Biochemist: The target is a regulatory protein from Pseudomonadota, or possibly one domain of it: MRKLRRDFLVATADIDWIQASGNYVNLHVRGHDYPLRSTMAAIEARLDPAGFVRIHRSYLVNLGQVQAIEPIDSGDARVHLRDATVLPCSRSHLAGFRAHAGQGAVTPKTDPLMA

The starting nanobody, numbered sequentially, is: QVQLVESGGGLVQAGDSLRLSCAASGRTSSSYYMGWFRQALGKEREFVAVINWSNGNTYYTDSVKGRFTISRDNAKNTVYLQMNSLKPEDTAVYYCARDRGDPPGQGKDQKWYKYWGQGTQVTVSS

Structural biologist: All effects on binding here are predictions from computed structures, and nothing is measured.

Biochemist: Does a design with glutamate in place of binder Tyr33, tyrosine in place of Ser54 and alanine in place of Lys108 bind less well than the start?

Structural biologist: Yes, far less well in the prediction. Originally, Tyr33 rests on target Ala84 and Val86, Lys108 meets Ala84, and Ser54 grazes target Thr110. The variant has no reliable placement. Lost nonpolar packing may contribute, but the replacements can't be separated.

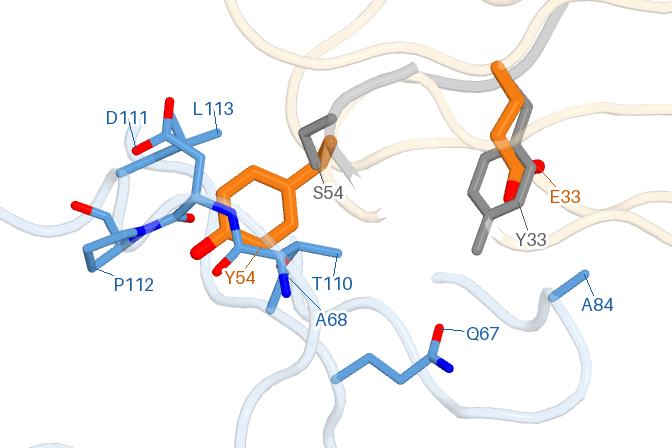
Glutamate and tyrosine in place of Tyr33 and Ser54, overlaid on the earlier pose near target Ala84 and Thr110, with old side chains gray, new orange and target residues blue. Only one of the repeated predictions is pictured each time, with dashes for its possible hydrogen bonds; only those that persist from model to model count as bonds in the text.

Biochemist: Do valine in place of Asn55, serine in place of Asn57 and valine in place of Pro104 impair binding?

Structural biologist: Yes, predicted binding is severely impaired. Asn55 only brushes target Gln67 and Lys109, but Asn57 hydrogen-bonds to Gln67 and Pro104 lies against the target's Tyr59. No dependable pose emerges to show what survives.

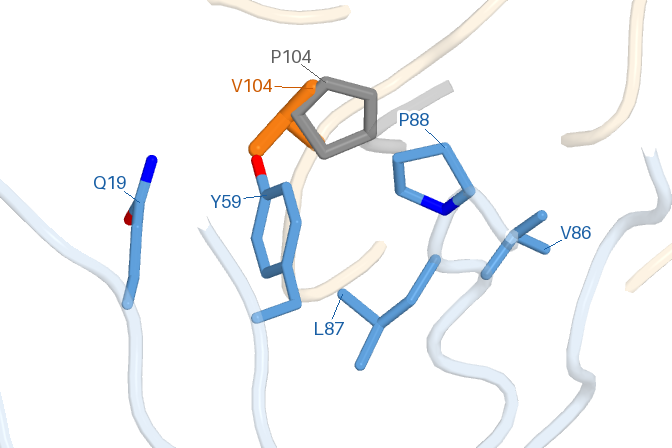
Valine in place of Pro104, near target Tyr59 and Pro88.

Biochemist: Is the binder worse with just asparagine in place of Gln106?

Structural biologist: Yes, it is predicted to bind far worse. Gln106 lies on target Ala84 and hydrogen-bonds to Thr85 and the Asp83 backbone. The shorter amide may reach them poorly in this background, though its placement is uncertain.

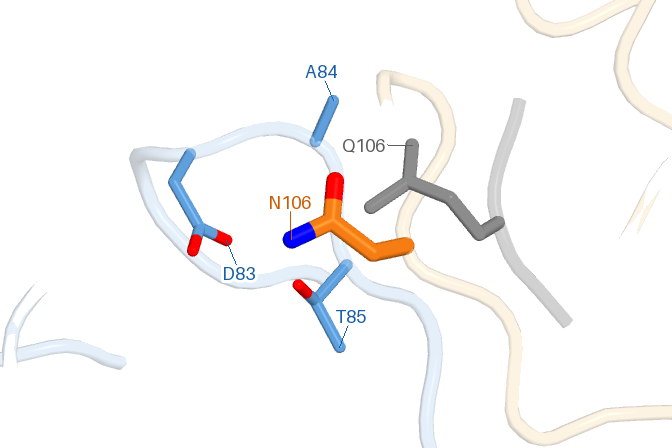
Asparagine in place of Gln106, beside target Asp83, Ala84 and Thr85.

Biochemist: Should histidine in place of Asn55, glutamine in place of binder Tyr59 and arginine in place of Gln106 increase affinity?

Structural biologist: No, a large decrease is expected. Binder Tyr59 covers target Asp83 and Ala84 and hydrogen-bonds to the Arg82 backbone. Changing it alongside Gln106 plausibly loosens the hold on that turn, but no convincing complex is available to check.

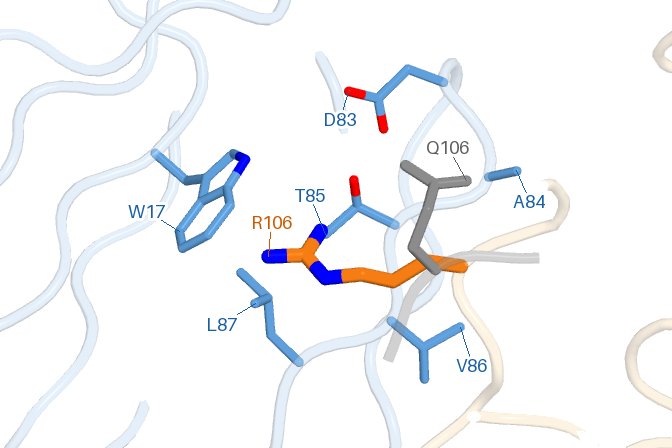
Arginine in place of Gln106, overlaid on the earlier pose near target Asp83 and Thr85.

Biochemist: How does engagement respond to methionine in place of Ser31, arginine in place of binder Tyr59 and aspartate in place of Gly105?

Structural biologist: It is predicted to be much weaker, with no settled pose. Ser31 has no consistent partner, whereas Gly105 pairs backbone to backbone with target Val86. Aspartate might disturb that pairing, or the missing tyrosine ring might matter more.

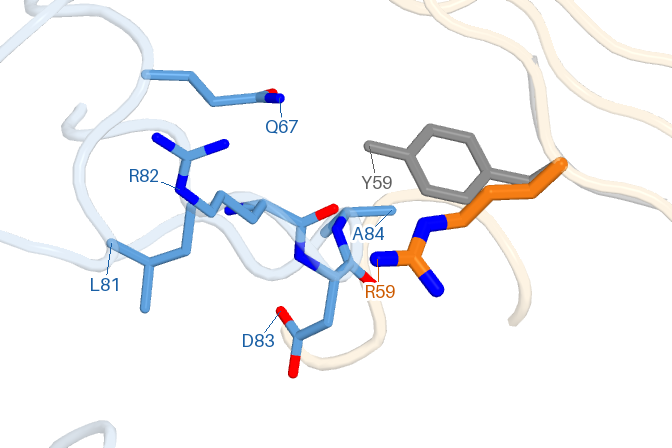
Arginine in place of binder Tyr59, overlaid on the earlier pose near target Arg82 and Ala84.

Biochemist: Does the design with only valine in place of Pro104 bind less well?

Structural biologist: Yes, far less well as modelled, and it can't be placed reliably. Proline's ring touches target Tyr59 and restricts its own backbone, so valine may sacrifice both fit and the shape of the binder's CDR3 loop.

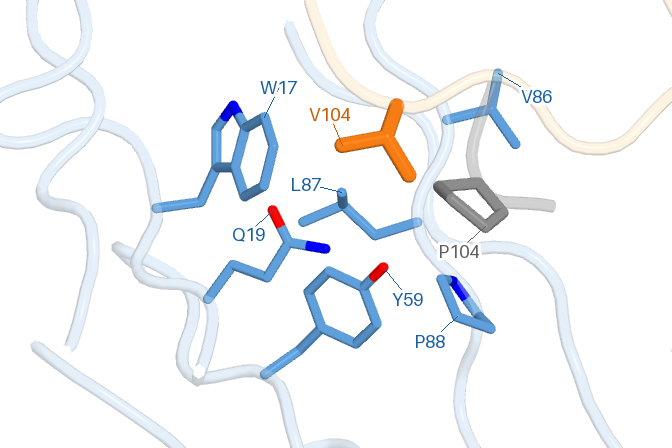
Valine in place of Pro104, near target Trp17, Gln19 and Tyr59.

Biochemist: Do valine in place of Ser30, leucine in place of Gln106 and asparagine in place of Lys108 impair binding?

Structural biologist: Yes, computed binding falls sharply, leaving no trustworthy pose. Ser30 has no lasting contact to lose. Leucine, however, can't make glutamine's side-chain hydrogen bonds to target Asp83 and Thr85, and asparagine may cover target Ala84 less well than lysine.

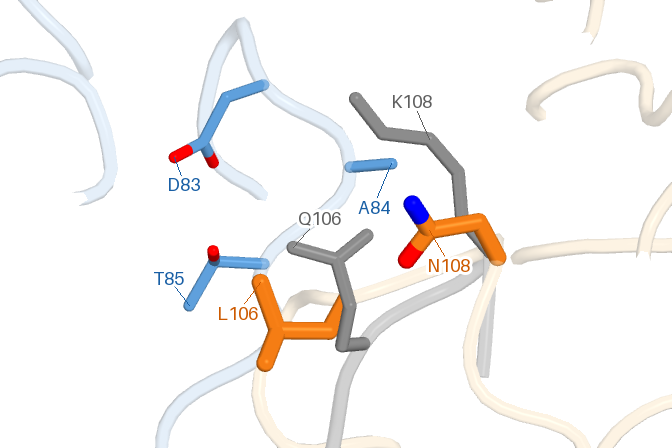
Leucine and asparagine in place of Gln106 and Lys108, overlaid on the earlier pose near target Asp83 through Thr85.

Biochemist: Is the binder worse with isoleucine in place of Asn55?

Structural biologist: No, it is predicted to bind better. Where asparagine only skims the surface, isoleucine settles against target Ala68 and His80, suggesting that this patch rewards nonpolar packing. This design succeeds the start as the running best.

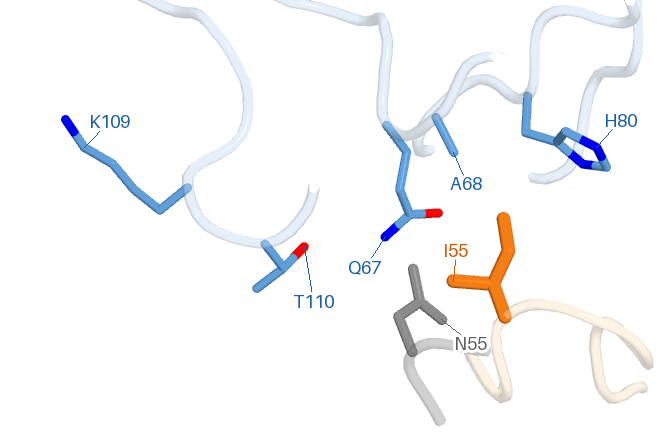
Isoleucine in place of Asn55, near target Ala68 and His80.

Biochemist: Building on that, should tyrosine in place of Asn52 increase affinity?

Structural biologist: No, little change is expected. Asn52 hydrogen-bonds to target His80. Tyrosine instead lies against target His80 and Glu70, hydrogen-bonding to Glu70 and Arg78. But the pose moves and binder Ile55 leaves target Ala68, so gains and losses may cancel. Asn52 stays.

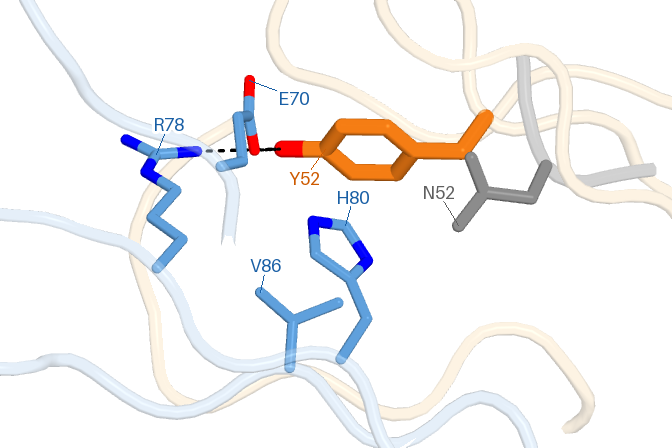
Tyrosine in place of Asn52, near target Glu70, Arg78 and His80.

Biochemist: What follows from tryptophan in place of Tyr33, phenylalanine in place of binder Tyr59 and glycine in place of Pro103?

Structural biologist: Weaker engagement is predicted. Tryptophan still covers target Ala84 and Val86. Phenylalanine retains some packing but loses hydrogen bonds to target Gln67 and the Arg82 backbone, while glycine gives up proline's contact with target Arg78, Val86, Leu87 and Pro88. Either loss could matter.

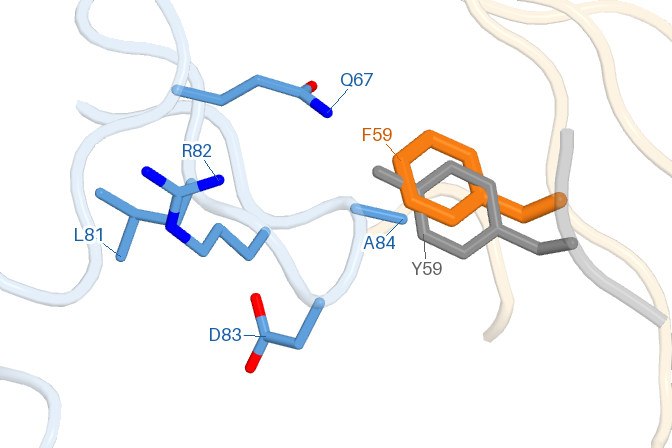
Phenylalanine in place of binder Tyr59, near target Gln67, Arg82 and Ala84.

Biochemist: With phenylalanine in place of Tyr33, alanine in place of Gly105 and tyrosine in place of Lys108, does it bind less well?

Structural biologist: No, about as well in the prediction. Phenylalanine preserves the packing against target Ala84 and Val86, and alanine keeps the backbone bond to Val86. Tyr108 only grazes the target's Ala84 region and the binder shifts, apparently at little net cost. None of these is kept.

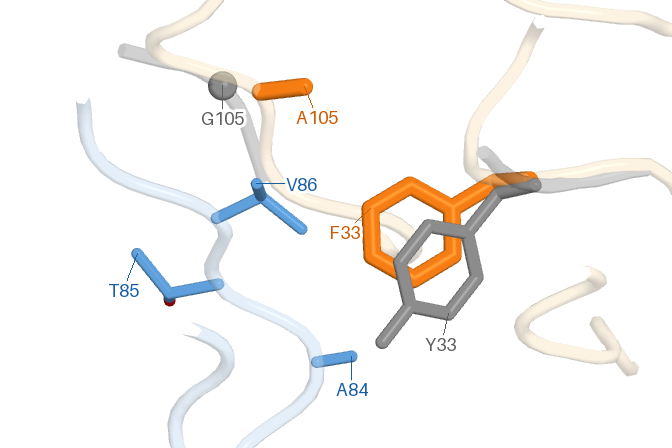
Phenylalanine and alanine in place of Tyr33 and Gly105 near target Ala84 through Val86, with the old binder overlaid on the new pose.

Biochemist: Do isoleucine in place of Asn57, asparagine in place of Gln106 and arginine in place of Lys108 impair binding?

Structural biologist: No, predicted binding improves, making this the running best. Ile57 exchanges contact with target Gln67 for packing against His80, which binder Tyr33 now also engages, and binder Ile55 moves from target Ala68 to Glu70. Arg108 stays on target Ala84 and adds a hydrogen bond to the Asp83 backbone. Asn106, so damaging alone in the starting design, keeps glutamine's hydrogen bonds here. Its effect seems to depend on its surroundings, and no single replacement can take the credit.

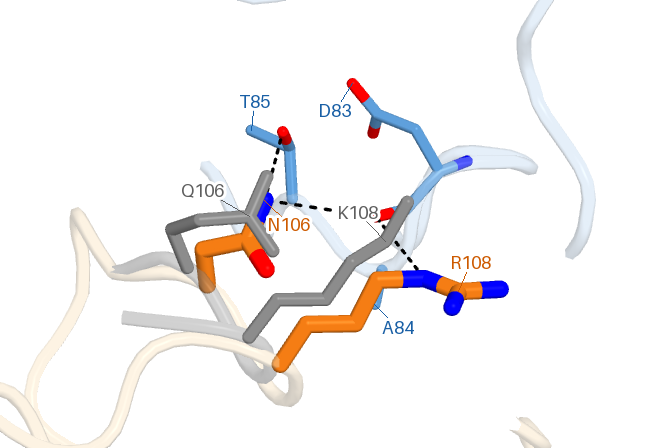
Asparagine and arginine in place of Gln106 and Lys108, beside target Asp83 through Thr85.

Biochemist: Is that binder worse with arginine in place of Gly107?

Structural biologist: No, modelled binding is about the same. The backbone bond to target Ala84 persists and arginine reaches Val86, but binder Trp112 and Asn106 lose packing, perhaps offsetting the gain. Gly107 stays.

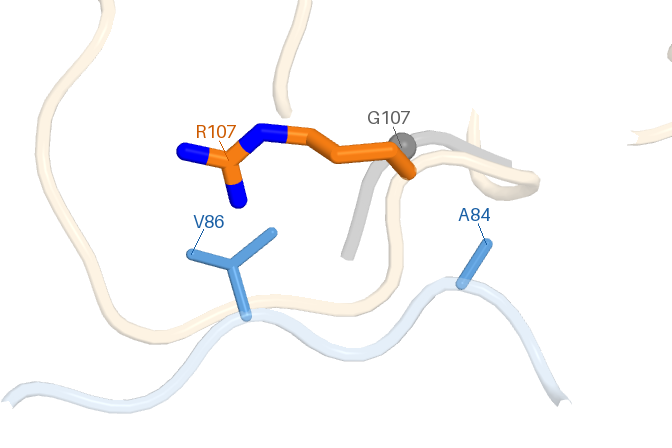
Arginine in place of Gly107, near target Ala84 and Val86.

Biochemist: Should threonine in place of Ser54, valine in place of Ile57 and proline in place of Gly101 increase affinity?

Structural biologist: No, a large decrease is expected. Ser54's hydrogen bond to target Glu70 disappears, as does Gly101's backbone bond to target Arg78. Val57 meets target Gln67 instead of His80, and the pose changes. Together they appear to loosen the hold on this face.

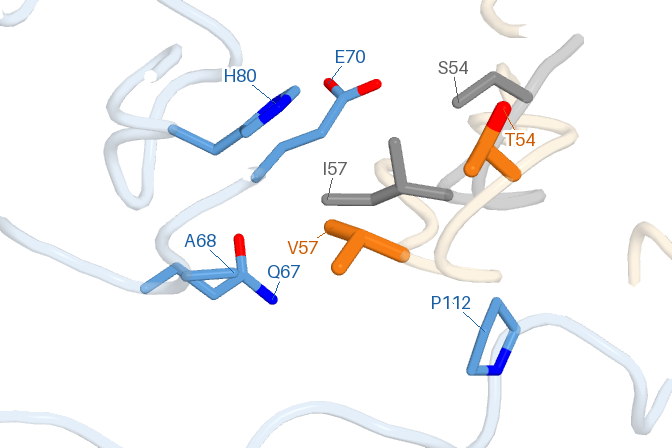
Valine and threonine in place of Ile57 and Ser54, near target Gln67, Glu70 and His80.

Biochemist: What does leucine in place of Trp112 do to engagement?

Structural biologist: It is predicted to weaken it. Tryptophan leans on target Val86, while leucine finds no regular partner, probably because it is too small to span the gap.

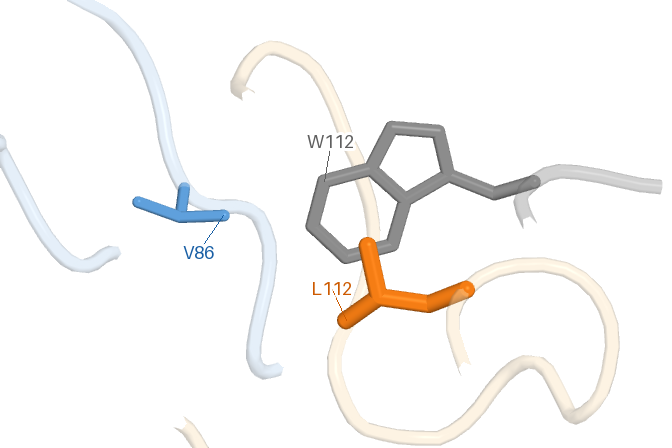
Leucine in place of Trp112, near target Val86.

Biochemist: With leucine in place of both Ile55 and Ile57, and arginine in place of binder Tyr59, does it bind less well?

Structural biologist: Yes, far less well by prediction. Both leucines reach target His80, but arginine hardly meets the turn that tyrosine covers and loses the hydrogen bond to the target's Leu81 backbone. The binder shifts, shedding hydrogen bonds to target Glu70, Arg78 and Asp83. Losing the ring is a plausible cause, though the leucines may contribute.

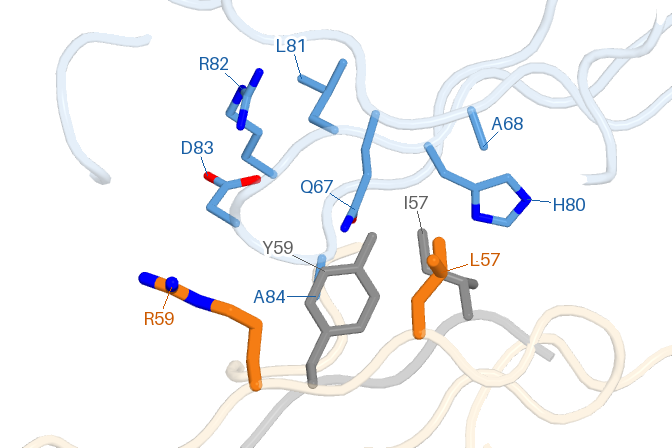
Arginine and leucine in place of binder Tyr59 and Ile57, near target Gln67, His80 and Arg82.

Biochemist: Which design is best overall?

Structural biologist: The one carrying Ile55, Ile57, Asn106 and Arg108, which is predicted to bind far better than the start: QVQLVESGGGLVQAGDSLRLSCAASGRTSSSYYMGWFRQALGKEREFVAVINWSIGITYYTDSVKGRFTISRDNAKNTVYLQMNSLKPEDTAVYYCARDRGDPPGNGRDQKWYKYWGQGTQVTVSS

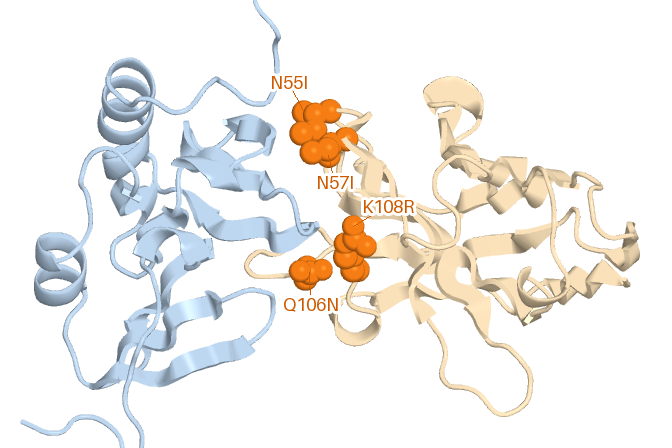
The final complex, with the target pale blue, the binder pale orange and side chains that differ from the start as orange spheres.

Biochemist: What does this target want from a binder?

Structural biologist: The predictions favor a CDR3 that pairs its backbone with target Val86 and Ala84 through binder positions 105 and 107, supported by packing from Pro103, Pro104 and the large Trp112. Around target Asp83 and Thr85, they favor hydrogen-bond donors: glutamine at 106, or asparagine when accompanied by Ile57 and Arg108.

Near target Glu70 and His80, they favor isoleucine at binder position 55 and, less certainly, 57, with Ser31, Ser54 and Gly101 supplying hydrogen bonds to target Glu70 or Arg78. An aromatic ring at binder position 33 and tyrosine at 59 also look preferable, although that evidence comes from combined replacements.

They argue against valine at 104, leucine at 112 and stripping hydrogen bonds from the target's Asp83 turn. Extra bulk at 52 or 107 trades old contacts for new ones with no predicted gain.